Substitutions in an antibody Fv against an archaeal Lrp/AsnC regulator

The starting design was an antibody Fv, made of heavy chain (HC) and light chain (LC) variable domains, directed at an archaeal transcriptional regulator of the Lrp/AsnC family. Every structure and binding effect described here was predicted by computation rather than measured.

Target: MKVFFLIKTETGKMEEVCERLEKLKEITSTCMTYGRWDVVAEGEFKNLDAINRFLEKDMIKVTGINRSNTLIEAQ

Starting design: VH: EVQLLESGGGLVQPGGSLRLSCAASGLTLSDYSLTWVRQAPGKGLEWVSGIYSSTGRTYYADSVKGRFTISRDNSKNTLYLQMNSLRAEDTAVYYCAKKDKKNGEGFYWGQGTLVTVSS VL: DIQMTQSPSSLSASVGDRVTITCRSSQGVDNNLAWYQQKPEKAPQSLIYAADTLSSGVPSRFSGSGSGTDFTLTISNLQPEDFATYYCQQYDSEPWTFGGGTKVEIK

Predicted structure:
Amino acid sequence: MKVFFLIKTETGKMEEVCERLEKLKEITSTCMTYGRWDVVAEGEFKNLDAINRFLEKDMIKVTGINRSNTLIEAQ
Amino acid sequence: EVQLLESGGGLVQPGGSLRLSCAASGLTLSDYSLTWVRQAPGKGLEWVSGIYSSTGRTYYADSVKGRFTISRDNSKNTLYLQMNSLRAEDTAVYYCAKKDKKNGEGFYWGQGTLVTVSS
Amino acid sequence: DIQMTQSPSSLSASVGDRVTITCRSSQGVDNNLAWYQQKPEKAPQSLIYAADTLSSGVPSRFSGSGSGTDFTLTISNLQPEDFATYYCQQYDSEPWTFGGGTKVEIK
């Protein structure tokens, strides 16, 4: 299932967060954005449990993230 | 079918310049982080330079910093390595490589192009 | 720079053997570690990424383990086509660095 992570970073951390996320095996693309969110990441996951494990074990290790919002692709 | 094809290698004198190309087919290069890796004859692998897909930021090994420039031309779907002020120790096979994350395939390598720096 | 130390530098083994190659980083690299196989006069090929994830098309007799600083590539049931040099590489921090390689020779 395809998942989007909308990320607000600490000031000056957009590039670092983006590049860190890019290295994670579940993350298929990342980009920096202007507006409400600073980084948008796309990932591929088997199921909801895999998403939860990723958030708890991998995403949490990425320094410079102030908040994230998780959207699962409809359909 | 995905392919990375390096070209532009050859014999050059010390202090000379070469531009290596890595032409991609079956994929859009700007979607991937890209690297140049080299291997001197009979030696191990050495990372040379990279560019992050997400930020476009470029990185260089200390041994080539200031002399080599990585770039890409999205309209030609081609990665470049401009090599200036070449030295004998730059003699190697140069590979381009990409990280494939969409299908969990790991890193994909081209076939390489030989650069020989000799008088 | 993060130094990657592979051991052994070479080994000889028989078909059917279980072979273990280790890779140690001078700093923590999390699971940002890859393994490559290179046959003579060929480009390297990806075996493993994220420390333990097999690349597509790689036989299941290859496995990776470890995190942080200590990593292992294991080849169970060694085959004649596994004669090659194996490299580890960290991609946690620039510059990305390779181990010195392990040459596996068939007895």

Numbering runs sequentially along each chain, not by an antibody scheme. The Fv sat across a charged helix of the target. HC CDR-H1 and CDR-H2 faced the acidic target residues E15, E19 and E22, with CDR-H2 also reaching T30 and M32 on a nearby strand. The LC met the basic target residues R20, K23, K25 and K61, while HC CDR-H3 touched target E22 and T28. Each step was compared with the reference, meaning the best design up to that point.

Step 1. HC Y52I replaced a CDR-H2 tyrosine that lay against target E19 and K23. The variant was predicted to bind far worse, and the starting design remained the reference. No reliable pose emerged, so the isoleucine's contacts were unknown. A shorter, branched side chain may have been unable to cover these long target side chains as the flat ring had.

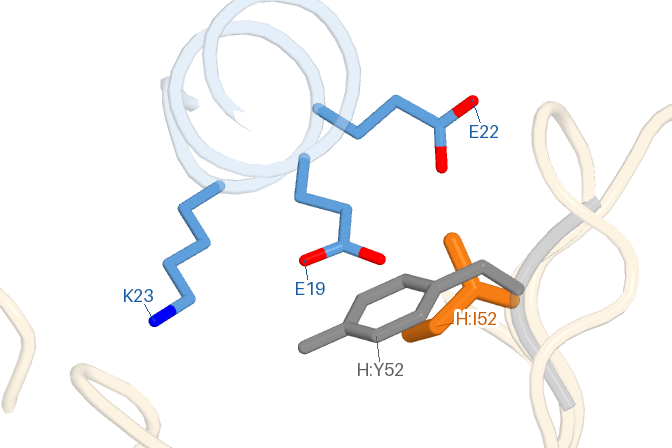
HC Y52I beside target E19, E22 and K23, with the old side chain in gray, the new one in orange and target residues in blue. Each close-up shows one of several predicted models, with close polar atoms joined by dashes; only those that persist from model to model count as bonds in the text.

Step 2. HC S53K, HC T55Y and LC Y91D were made together. In CDR-H2, HC S53 had hydrogen-bonded to target E22, while HC T55 had nestled among target E15, C18, E19 and M32 and hydrogen-bonded to E19. LC Y91, in CDR-L3, had only grazed target K23. Predicted binding was much worse, and the set was discarded. The complex could not be modelled with confidence. Larger side chains may have crowded CDR-H2, but no single substitution could be blamed.

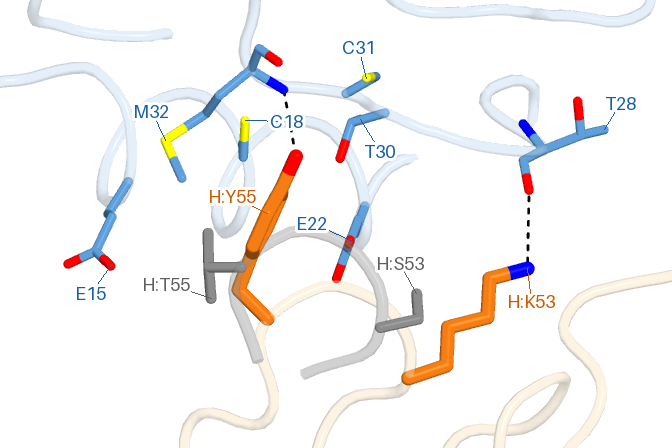
HC T55Y and HC S53K with nearby target residues, including E15, C18, E22 and M32.

Step 3. LC Y49F removed the hydroxyl from a framework tyrosine resting on target K25. This design was predicted to bind about as well as the reference, which was retained. Phenylalanine rested on the same lysine, suggesting that the ring supplied the contact and the hydroxyl added little.

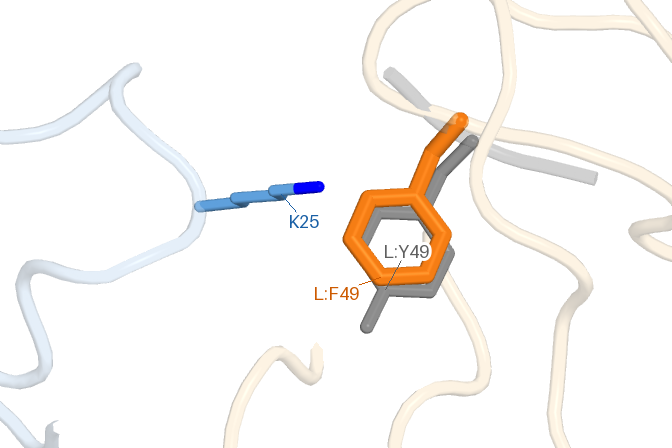
LC Y49F next to target K25.

Step 4. HC Y52K, HC S53G and HC S54Y changed a continuous stretch of CDR-H2. The tyrosine had covered target E19 and K23, and both serines had hydrogen-bonded to target E22. HC S54 had also made a backbone hydrogen bond to E22 and touched target T30. The prediction was for far worse binding, so none was kept. With no trustworthy pose, the cause stayed open, although removing the ring and the hydroxyls that served target E22 offered a plausible explanation.

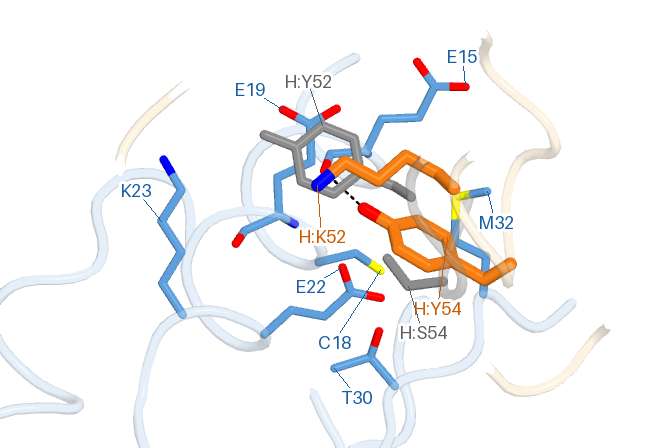
HC S54Y and HC Y52K among target residues including E19, E22, K23 and T30.

Step 5. LC D92N neutralized a CDR-L3 aspartate that formed a salt bridge with target R20 and backbone hydrogen bonds to target R20 and K23. Predicted binding was essentially unchanged, and the reference stood. Asparagine kept the backbone bond to K23 but lost the links to R20. Those links apparently gave little net benefit, perhaps because charged groups must shed water to pair.

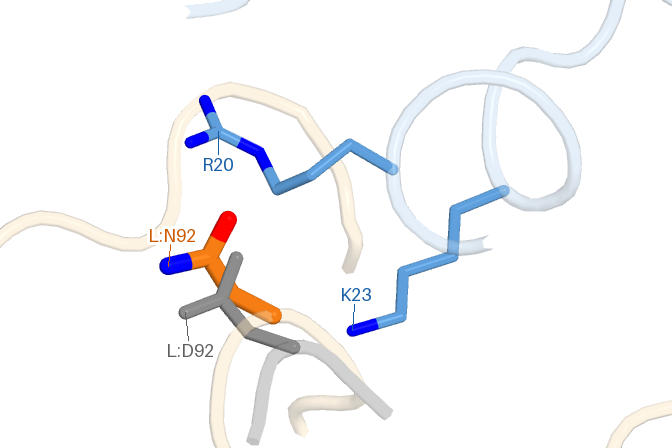
LC D92N with target R20 and K23.

Step 6. LC W96F put a smaller aromatic ring in place of a CDR-L3 tryptophan that had no consistent contact with the target. The design was predicted to bind far better and became the reference. Phenylalanine settled against target K23, and the HC contacts shifted too. HC S54 gained a hydrogen bond to target T30, HC R57 met target E15, and HC Y59 met target E19. Meanwhile, HC S54 lost its backbone bond to target E22 and HC T55 left target C18. The smaller ring probably let the helix seat more favorably between the chains.

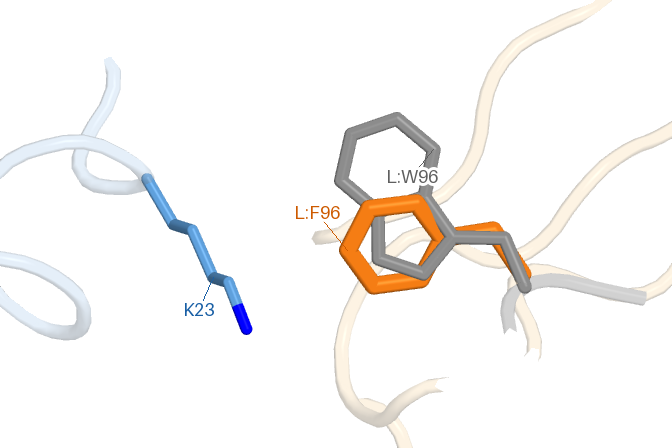
LC W96F beside target K23.

Step 7. HC S33N, HC Y52K and LC D92Q were combined. HC S33, in CDR-H1, had hydrogen-bonded to target E22. HC Y52 had lain over target E19 and K23, by now also hydrogen-bonding to K23. LC D92 had held its salt bridge to target R20 and backbone bonds to R20 and K23. The combination was dropped because it was predicted to bind much worse. It gave no dependable structure. Step 1 made the loss of the tyrosine a reasonable suspect, but the effects could not be separated.

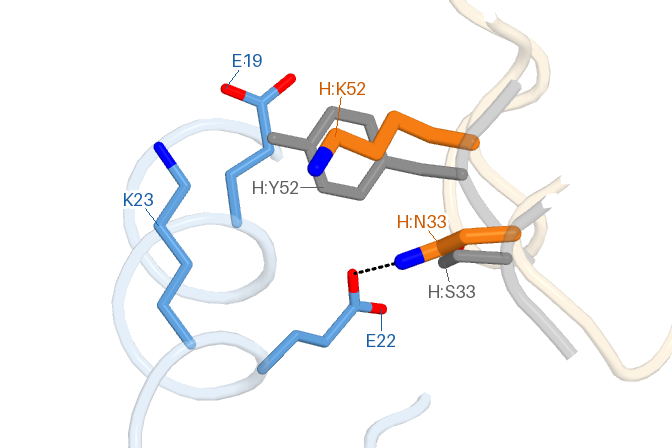
HC Y52K and HC S33N near target E19, E22 and K23.

Step 8. HC T55A shortened the CDR-H2 threonine that touched target E15, E19 and M32 and hydrogen-bonded to E19. Far worse binding was predicted, and threonine stayed. Alanine reached only target E15. Threonine offers a hydroxyl and a methyl group in a compact shape, and it likely suited this spot by satisfying a carboxylate while filling the space beside a methionine.

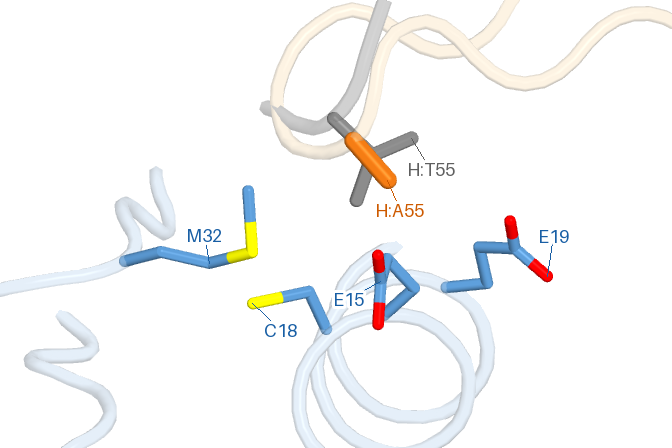
HC T55A with target E15, C18, E19 and M32.

Step 9. HC K99D reversed the charge of a CDR-H3 lysine that only brushed target E22 and K23. The variant was predicted to bind better and became the reference, carrying LC W96F with it. The aspartate lay close to the like charge of target E22, normally an unfavorable arrangement, while HC K101 gained contact with target K23. A shift of the loop may have helped, but the contacts did not clearly explain the gain.

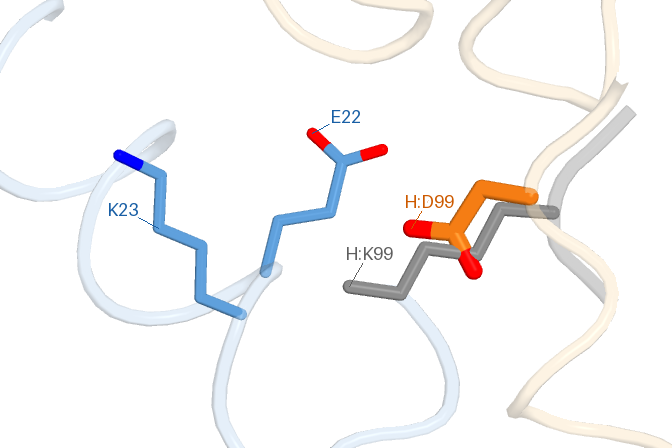
HC K99D near target E22 and K23.

Step 10. HC K101N exchanged the CDR-H3 lysine now leaning on target K23 for a shorter, neutral residue. It was predicted to bind worse, and the reference was unchanged. Asparagine made only glancing contact with target K23 and K25, and HC D99 was no longer close to target E22. In this background, the lost packing seemingly outweighed any relief from repulsion.

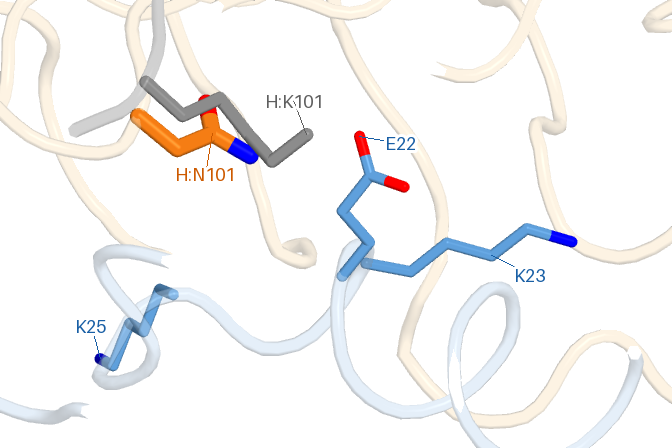
HC K101N with target E22, K23 and K25.

Step 11. HC D99K, HC K101N and LC N32L were introduced together. HC D99 had sat near target E22, HC K101 had leaned on target K23, and LC N32, in CDR-L1, had scarcely reached target R20 and K23. Better binding was predicted, and all three passed into the new reference. The restored HC K99 and the new LC L32 both pressed against target K23. HC N101 hydrogen-bonded to the backbone of target L24 and I27 and touched K25. Elsewhere, HC S53 gained a backbone bond to target E22, LC D30 a salt bridge to R20 and LC Y49 contact with K25, while LC D92 lost its backbone bond to R20. No substitution could take sole credit, but the contrast with step 10 suggested that the asparagine's value depended on its neighbors.

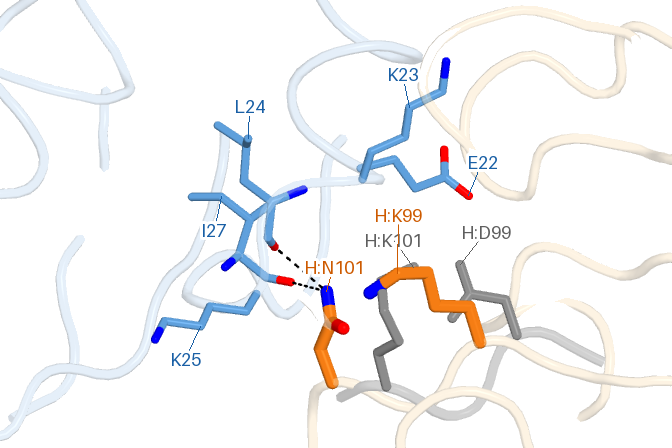
HC K101N and HC D99K alongside target E22, K23, L24, K25 and I27.

Step 12. HC Y32F took the hydroxyl off a CDR-H1 tyrosine in marginal contact with target E22. It made no appreciable difference to predicted binding and was not adopted. Phenylalanine remained just as peripheral, consistent with a position that contributed little to the interface.

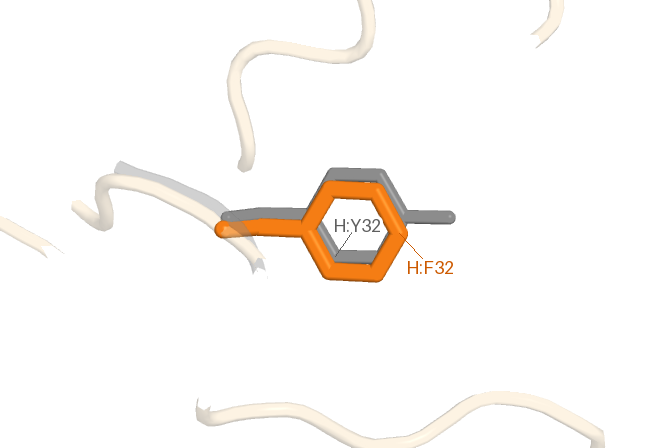
HC Y32F, with no target residue close enough to be drawn.

Step 13. HC R57K altered a CDR-H2 arginine that rested on target E15 and formed a salt bridge with target E19. The two versions were predicted to bind similarly, so arginine remained. Lysine still rested on E15 and now paired its charge with that glutamate. One salt bridge probably compensated for the other on this acidic patch.

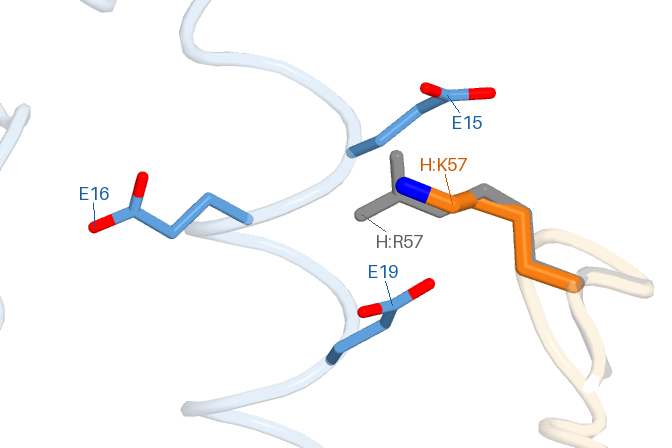
HC R57K near target E15, E16 and E19.

Step 14. HC Y52K was made alone, replacing the ring that now spanned target E19, E22 and K23 and whose residue hydrogen-bonded to K23. The design was predicted to bind worse and was set aside. Lysine still touched both glutamates but brought a positive charge close to target K23. Hydrogen bonds from HC S54 to target T30 and from the LC Y91 backbone to K23 disappeared. HC S53 gained a hydrogen bond to target E22 and LC E94 a salt bridge to K23. Together with step 1, this suggested that a broad, uncharged ring suited a site bordered by both charges.

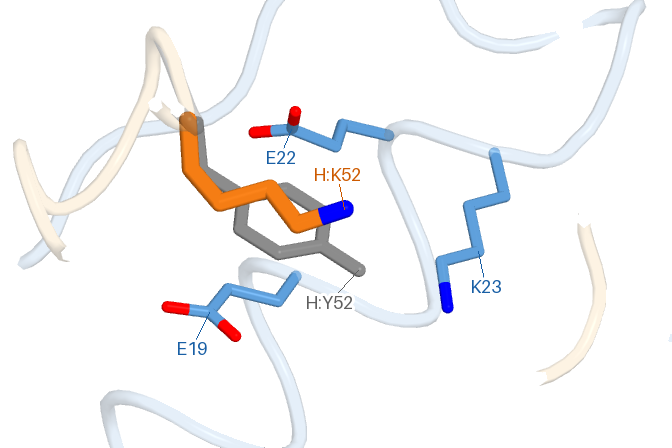
HC Y52K beside target E19, E22 and K23.

Step 15. LC L32P placed proline where the CDR-L1 leucine lay against target K23. Predicted binding worsened, and leucine was kept. Proline hardly reached target R20 or K23. LC D30 lost its salt bridge to R20 and came near the like charge of target D58, and LC Y91 lost its backbone bond to K23. LC D92 regained its backbone bond to R20, and HC S54 gained packing against target E22. Proline's short reach and constrained backbone likely cost direct contact and disturbed the loop.

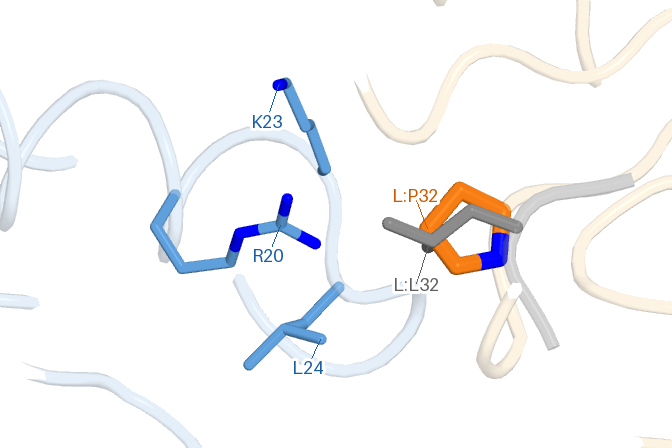
LC L32P with target R20, K23 and L24.

Step 16. LC D92E lengthened the CDR-L3 aspartate that paired with target R20 and made a backbone hydrogen bond to target K23. The variant was predicted to bind about equally well, leaving the reference in place. Glutamate preserved both interactions, although LC Y91 lost its backbone bond to K23. As in step 5, the position seemed to tolerate a conservative change.

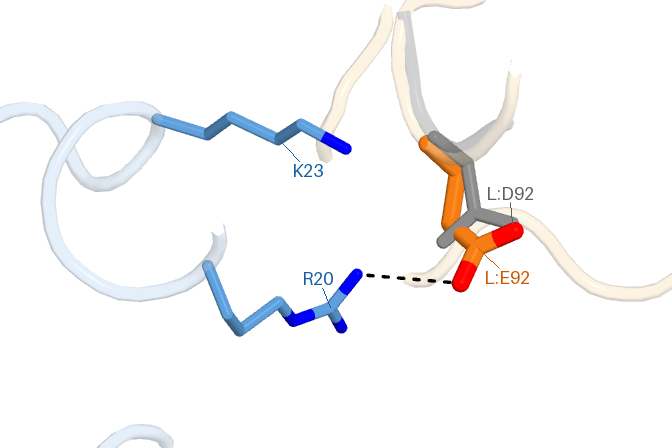
LC D92E next to target R20 and K23.

The best design overall came from step 11. It differed from the start by HC K101N, LC N32L and LC W96F, since HC position 99 had returned to lysine. Its interface was modelled with confidence, and it was predicted to bind far better than the starting design.

Final design: VH: EVQLLESGGGLVQPGGSLRLSCAASGLTLSDYSLTWVRQAPGKGLEWVSGIYSSTGRTYYADSVKGRFTISRDNSKNTLYLQMNSLRAEDTAVYYCAKKDNKNGEGFYWGQGTLVTVSS VL: DIQMTQSPSSLSASVGDRVTITCRSSQGVDNLLAWYQQKPEKAPQSLIYAADTLSSGVPSRFSGSGSGTDFTLTISNLQPEDFATYYCQQYDSEPFTFGGGTKVEIK

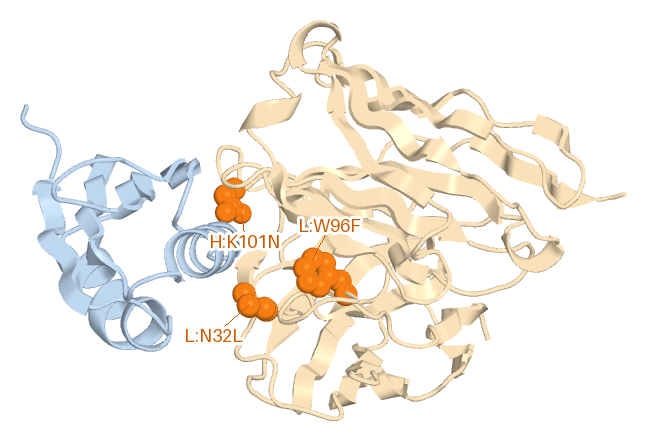
The whole final complex, with the target in pale blue, the binder in pale orange and side chains that differ from the start as orange spheres.

Against the target's acidic patch, the predictions favored tyrosine at HC 52 and threonine at HC 55, both supported by single substitutions. Serines at HC 33, 53 and 54 supplied hydrogen bonds to target E22, though they were only changed in combinations. Either arginine or lysine served at HC 57.

Around target K23, the predictions favored close packing, most clearly from phenylalanine at LC 96 and also from leucine at LC 32. Asparagine at HC 101 reached the target's loop backbone when accompanied by HC K99 and LC L32. Either tyrosine or phenylalanine at LC 49 covered target K25, and LC 92 and HC 32 accepted conservative changes. The predictions disfavored isoleucine or lysine at HC 52, alanine at HC 55, proline at LC 32, the bulkier tryptophan at LC 96, and combinations that put large side chains at the small CDR-H2 positions.